# Side-chain swaps in a minibinder against a NadR/Ttd14 AAA domain protein

The target is a NadR/Ttd14 AAA domain-containing protein from Burkholderiales.

Target sequence: MGSGKSTTMRFIAKALEDAGRSALPVHERTDPHPVRATDELEHWFEPWRDTTPQDLAERALARWAAFVERTQDGSAIPVLDGQLFHGDLTHLLLMDAELALISDYVEALAATIAPLNPFVLYLWQDDVDKAIRTVCTERGPEWVDYQVNWKLAGPYCVRKGYRGLEGLVSLYRDYRGLTDELFRRLPLTKLAVENSRRDWPAYQQQILAALALQGHRGT

Starting binder: SERHRRRAEKLGRMVRHVSDPILSIMIRFLIRERGRAGKIDGSALADLEAVQARSPDDPEGQRATLVALLARSPQVAELLDDFVFS

Predicted starting complex, target first:
Amino acid sequence: MGSGKSTTMRFIAKALEDAGRSALPVHERTDPHPVRATDELEHWFEPWRDTTPQDLAERALARWAAFVERTQDGSAIPVLDGQLFHGDLTHLLLMDAELALISDYVEALAATIAPLNPFVLYLWQDDVDKAIRTVCTERGPEWVDYQVNWKLAGPYCVRKGYRGLEGLVSLYRDYRGLTDELFRRLPLTKLAVENSRRDWPAYQQQILAALALQGHRGT
Amino acid sequence: SERHRRRAEKLGRMVRHVSDPILSIMIRFLIRERGRAGKIDGSALADLEAVQARSPDDPEGQRATLVALLARSPQVAELLDDFVFS
Repeated sequence: MGSGKSTTMRFIAKALEDAGRSALPVHERTDPHPVRATDELEHWFEPWRDTTPQDLAERALARWAAFVERTQDGSAIPVLDGQLFHGDLTHLLLMDAELALISDYVEALAATIAPLNPFVLYLWQDDVDKAIRTVCTERGPEWVDYQVNWKLAGPYCVRKGYRGLEGLVSLYRDYRGLTDELFRRLPLTKLAVENSRRDWPAYQQQILAALALQGHRGT
Repeated sequence: SERHRRRAEKLGRMVRHVSDPILSIMIRFLIRERGRAGKIDGSALADLEAVQARSPDDPEGQRATLVALLARSPQVAELLDDFVFS
């Protein structure tokens, strides 16, 4: 959500190519997407109509396992934009999945992708309220109405009583609290970058240093 | 193009299944964007006007018109894709 994911993905892909490694950038809107479920749900905006949290999590893990299998046979290093948490995790939260199910899903996901020696980059902004309101202003009132109409209609937001713009902000605060905790517990090589200051040269130096400290750049 | 065809098919399925309020929001967004220079060609503008002419009382007609527009216009499909998935 305006965190610079796509720009950073392209930066990492170029850095790998400059270092003599083959990179395969995968944008979050790639179609068909190797791990995203947009084609599998008839009611993508209302996943609670099509599936349960358990079934959604199981199918997501199966997509990741298939991706790992295909990737291990290739030489290119995939660089994914926004896929570890976003998408399926958002659906699980909106479906009001139990925290234990969400935690188990993320643990299983980490175990599933571990053979690729993944590097997880978490881009976050300290002031969530400011970040969300800035995005809402930049995107405009139709986009806000769209977000409110589909995200706040889900079981989680109905139970919480979240409504309107303030309800959307509250949802993103809850989501950030969830992703902060899940990232903290993630047993993978990882880096968190707070990017509200928009100092991209400094952020890129941090990323390169973290990648170099790994030495090996296996997928 | 193949990329346009896939995008139009994905968006078309989505347009057929979204709620009537979300369909209305999508149409309002596209109508607002029609006036920006260089964003939408003249034939797409005529097609957006056709979607605008359909009343709120005919969401199935609105869906059919929008699906057809997405298939014909890469510019409209790209705008809606950016809106929905951003």

All structures and binding effects here are computed, not measured.

## Round 1: I22Y/I25L/F29Y

I22Y/I25L/F29Y is predicted to reduce affinity sharply. The original helix 2 side chains cover target E142, D145, Y146, N149 and W150. The variant has no reliable docked position, so we cannot single out a culprit and keep the starting design.

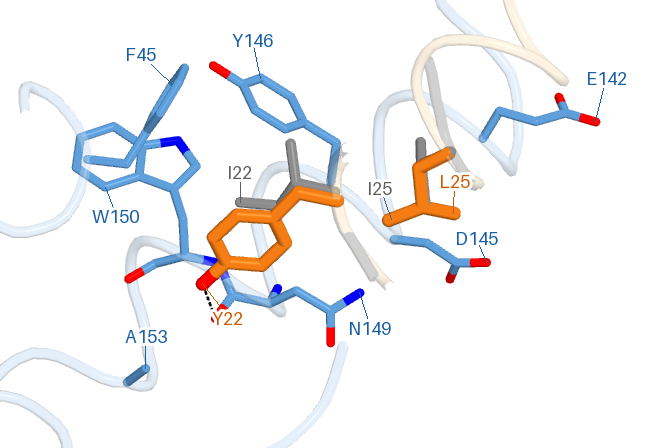
I25L and I22Y near target Y146, N149 and W150, with old side chains gray, new ones orange and target residues blue. Throughout, dashed lines are the polar contacts of just the one model drawn; a bond that most other predictions lack is treated as absent in the text.

## Round 2: M26F

With M26F, the modelled complex is tighter. The helix 2 methionine makes no lasting contact, whereas phenylalanine rests against target Y146, which binder I22 now reaches too. A rigid ring plausibly suits this aromatic surface. This becomes the working design.

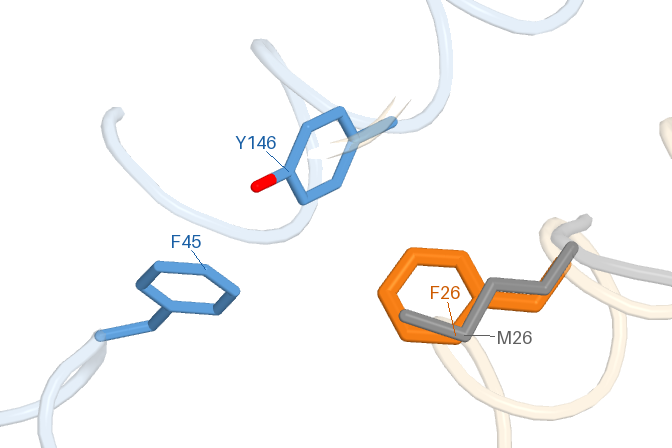
M26F beside target F45 and Y146.

## Round 3: F26L/G35A/A44Y

F26L/G35A/A44Y seems inconsequential for predicted binding. Leucine loses the contact with target Y146, while binder positions 35 and 44 stay off the interface. The contacts don't explain why losing the ring costs so little here. F26 stays.

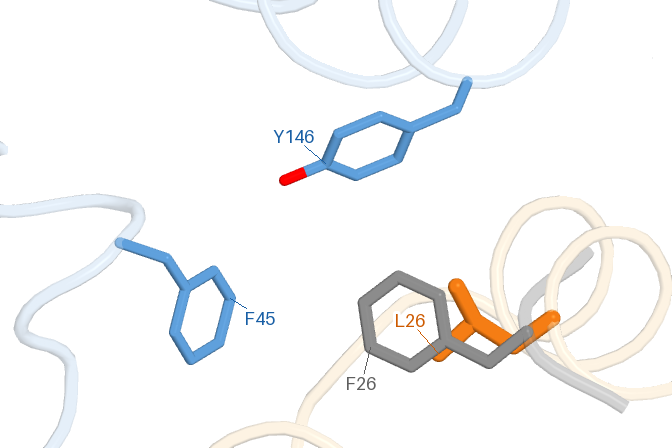
F26L beside target F45 and Y146.

## Round 4: M14Q/D81Y/F85M

The M14Q/D81Y/F85M mutant should bind more avidly than the working design. On helix 1, methionine's contact with target F45 gives way to glutamine hydrogen bonds with the backbone of target E42 and W44. On helix 5, Y81 trades a salt bridge to target R29 for packing against R29 and D31, plus hydrogen bonds to R36 and the R29 backbone. M85 keeps target W44 but releases R29.

Satisfying the loop's exposed polar groups may be what helps, though no swap is isolated. All three carry forward.

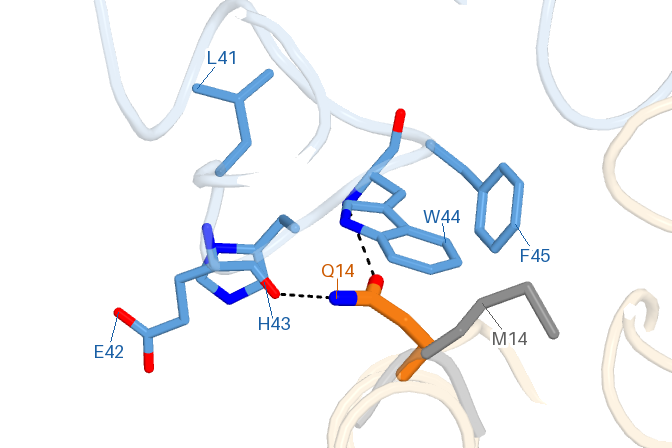
M14Q against the target loop from L41 to F45.

## Round 5: I25R/R32F/F83Y

If I25R/R32F/F83Y goes in, the working design is expected to remain much the better binder. All three original residues touch target E142, R32 through a salt bridge that phenylalanine cannot make, and F83 also meets target W143 and Y146. The variant cannot be placed with confidence, so the cause stays open.

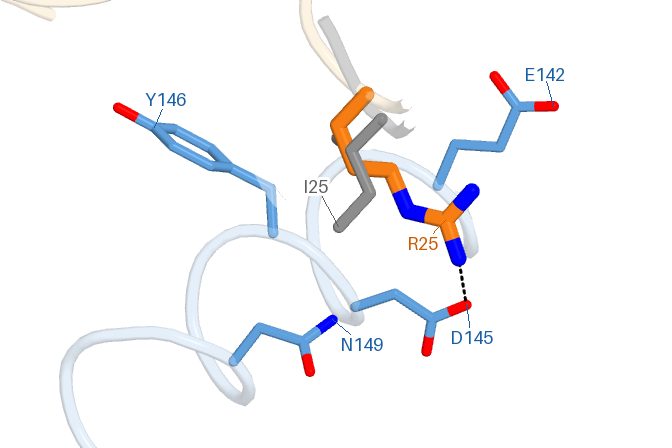
I25R near target E142, D145, Y146 and N149.

## Round 6: K10R/P21F/F83L

K10R/P21F/F83L lowers predicted affinity greatly and is dropped. R10 adds a salt bridge to target D39, and F21 leans on target N149, which proline only grazes. But L83 keeps just target W143, losing E142 and Y146, and binder S86 loses its backbone hydrogen bond to W143. I suspect leucine underfills the phenylalanine's site.

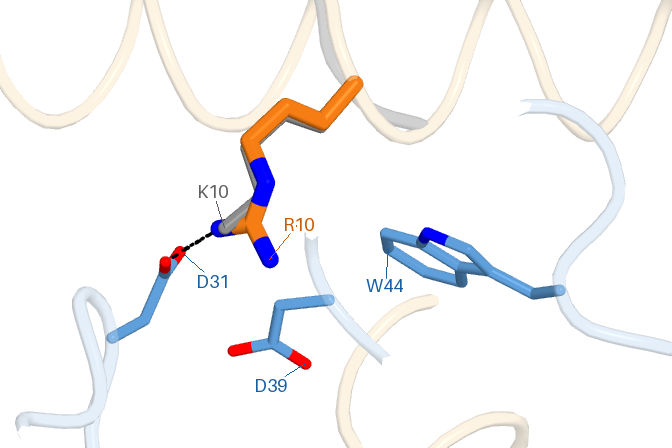
K10R with target D31, D39 and W44.

## Round 7: V84Y

When V84Y is introduced, the computed complex is weaker. Tyrosine retains valine's contacts with target W44 and F45 and its backbone hydrogen bond to Y146, and adds packing against Y146. The contacts show no clear reason for the loss, though the ring may crowd this aromatic cluster. Valine stays.

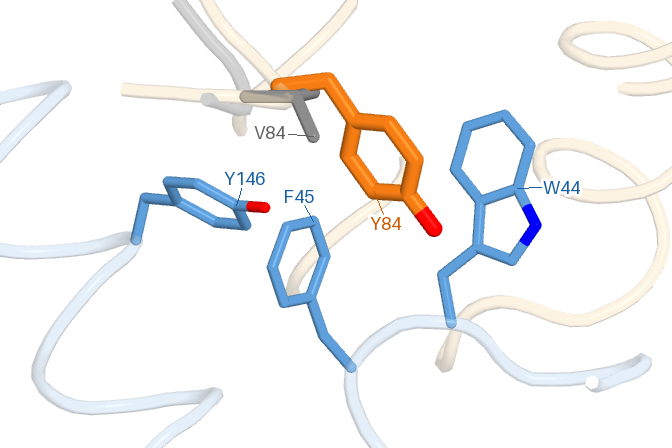
V84Y among target W44, F45 and Y146.

## Round 8: Q14D/V18N/S86P

Q14D/V18N/S86P looks unfavorable to modelled binding and is set aside. D14 touches target F45 but loses the hydrogen bonds to the loop backbone; unlike glutamine, charged aspartate cannot donate one from its side chain. N18 gives up valine's hydrophobic contact with F45, and terminal P86 loses serine's hydrogen bonds to target W143. Any of these could matter.

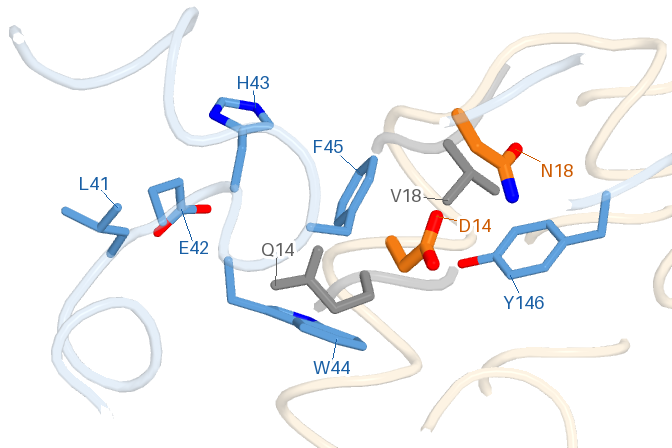
Q14D and V18N near target E42, W44 and F45.

## Round 9: R7I/P21A/I25S

The R7I/P21A/I25S mutant should bind more tightly than the working design. I7 replaces a salt bridge to target D31 with simple packing. A21 settles against target N149, and S25 keeps only Y146 of isoleucine's broad footprint. Binder R3 and R32 gain hydrogen bonds to the backbone of target R29 and R139, respectively.

Smaller side chains perhaps let helix 2 seat better, although the credit cannot be divided. All three join the working design.

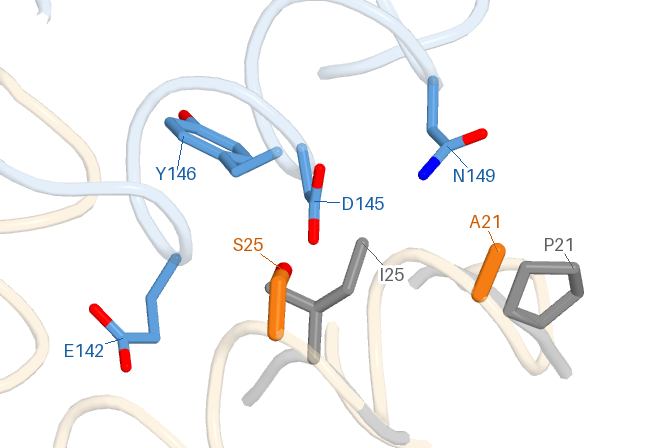
I25S and P21A facing target E142, D145, Y146 and N149.

## Round 10: K10R/F26W/F83S

With K10R/F26W/F83S, the working design is predicted to stay far ahead. R10 again reaches target D39, and W26 preserves the contacts with target F45 and Y146. S83, however, merely brushes target W143 and Y146, and binder S86 loses a hydrogen bond to W143. Losing F83 is the likeliest cause, but K10R accompanies both the leucine and the serine, so it is not cleared.

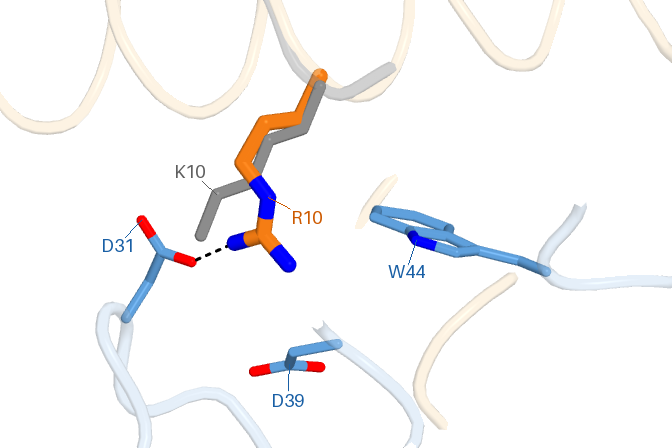
K10R alongside target D31, D39 and W44.

## Round 11: I7L/Q14A/L69V

I7L/Q14A/L69V is computed to reduce affinity and is not kept. L7 still touches target D31, and position 69, on helix 4, stays clear of the target. A14 exchanges glutamine's backbone hydrogen bonds for nonpolar contact with target L41 and F45, while binder K10 leaves target W44. As with aspartate, the missing hydrogen bonds are a reasonable suspect.

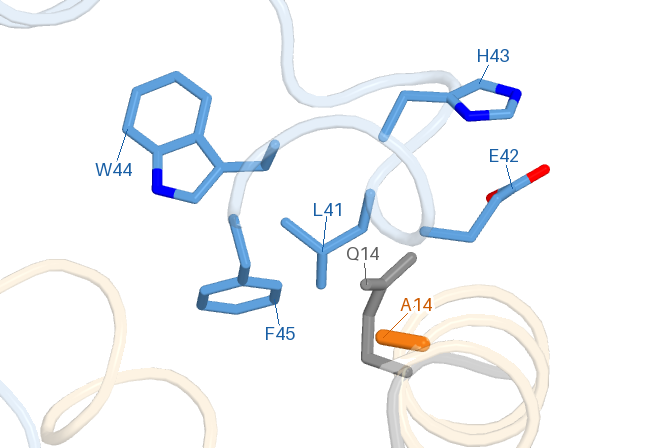
Q14A by target L41, E42, W44 and F45.

## Round 12: Q75R

With Q75R, the modelled complex is about as tight as before. Neither side chain at this helix 5 position engages the target, so the charge presumably finds no partner. Q75 stays.

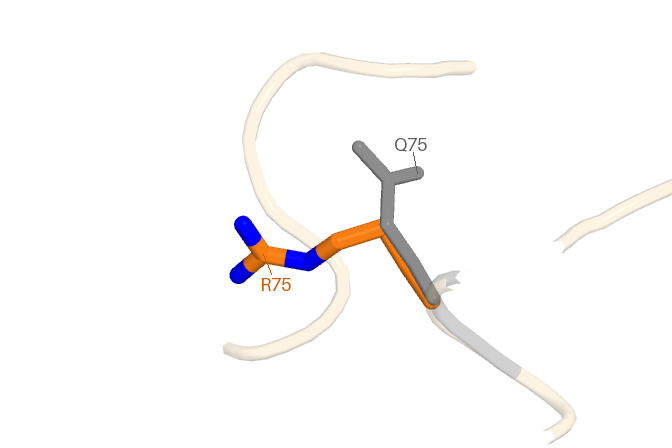
Q75R, with no target residue near enough to draw.

## Round 13: R13I/F26M/M85Y

R13I/F26M/M85Y appears unfavorable to predicted binding and is discarded. I13 only skims target E42, where arginine had no steady contact, and Y85 adds hydrogen bonds to target R36 and D39. M26 keeps target F45 but loses Y146, and binder F29 leaves target E142. Undoing M26F may explain the decline, though leucine was tolerated there earlier.

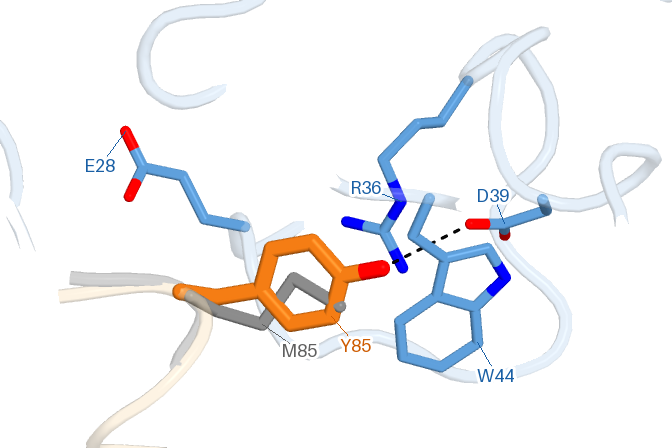
M85Y among target E28, R36, D39 and W44.

## Round 14: R34A

The R34A mutant should bind much as the working design does. Neither residue at this helix 2 position holds a target contact, so trimming the arginine apparently costs nothing. R34 stays.

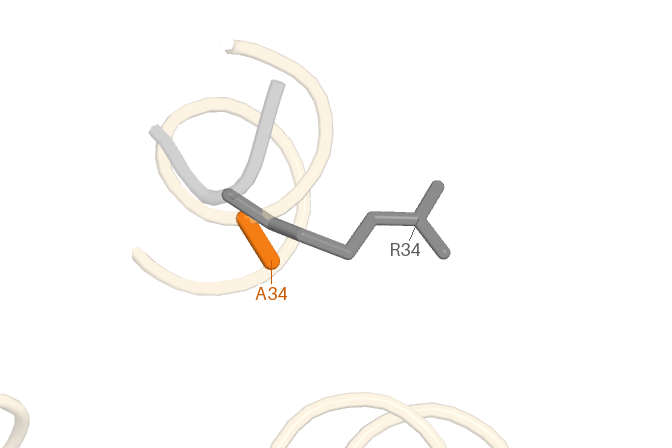
R34A, with no target residue close enough to show.

## Round 15: R32M

If R32M goes ahead, the working design is expected to remain the better binder. Arginine lies along target E142, forms a salt bridge with it and hydrogen-bonds to the R139 backbone. Neutral methionine hardly reaches E142, and binder F29 loses that contact too. This lone swap suggests that the charged, hydrogen-bonding tip matters, and R32 stays.

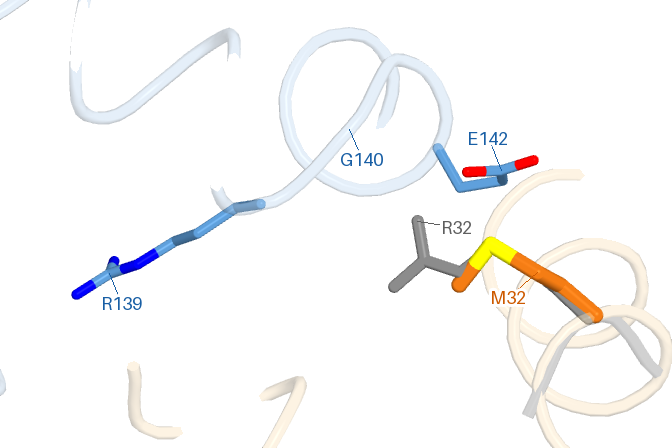
R32M near target R139, G140 and E142.

## Round 16: Q52H

Q52H is predicted to be roughly neutral for affinity. This helix 3 position has no stable target contact with either residue, and a new contact between binder Q14 and target F45 brings no evident benefit. Q52 stays.

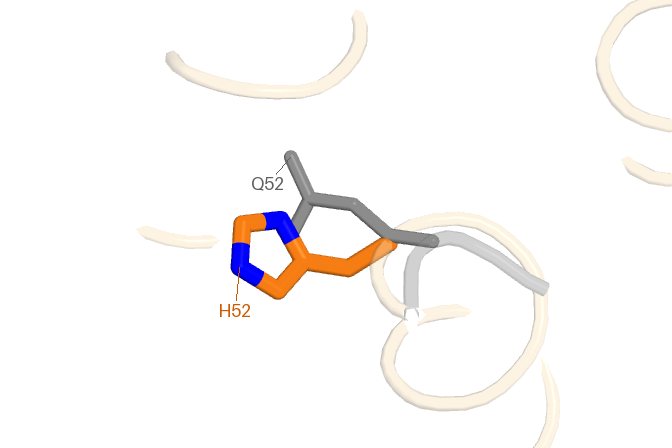
Q52H, with no target residue within drawing range.

## The final design

The best design is that of round 9, carrying R7I/M14Q/P21A/I25S/M26F/D81Y/F85M. It is predicted to bind far better than the start, with a confidently modelled interface.

Final binder: SERHRRIAEKLGRQVRHVSDAILSSFIRFLIRERGRAGKIDGSALADLEAVQARSPDDPEGQRATLVALLARSPQVAELLYDFVMS

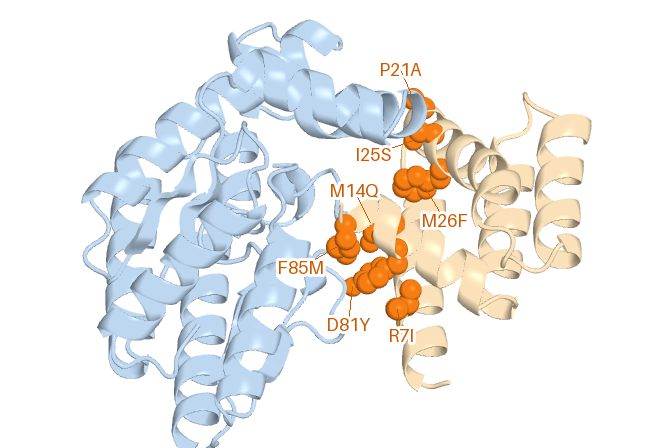
The final complex, with the target pale blue, the binder pale orange and side chains that differ from the start as orange spheres.

## What this target wants

The predictions favor hydrophobic cover for target W44, F45, W143 and Y146, supplied by binder V18, F26, F83, V84 and M85, with I22 against target W150. Keep F83, since every variant replacing it fares far worse, albeit always alongside other swaps. Prefer phenylalanine to methionine at 26, and avoid tyrosine at 84.

Around that core, the models favor matched polar groups: binder R32 for target E142, R28 for D145, K10 for D31, Q14 for the E42 and W44 backbone, Y81 for R36, and S86 for W143. Of these, only R32 is tested alone. Small residues at binder 21 and 25 suit the target helix carrying Y146 and N149, though that evidence comes from combined swaps.

Avoid trading these anchors for extra contacts elsewhere, and expect little from binder positions 34, 52 and 75, which lie off the modelled interface.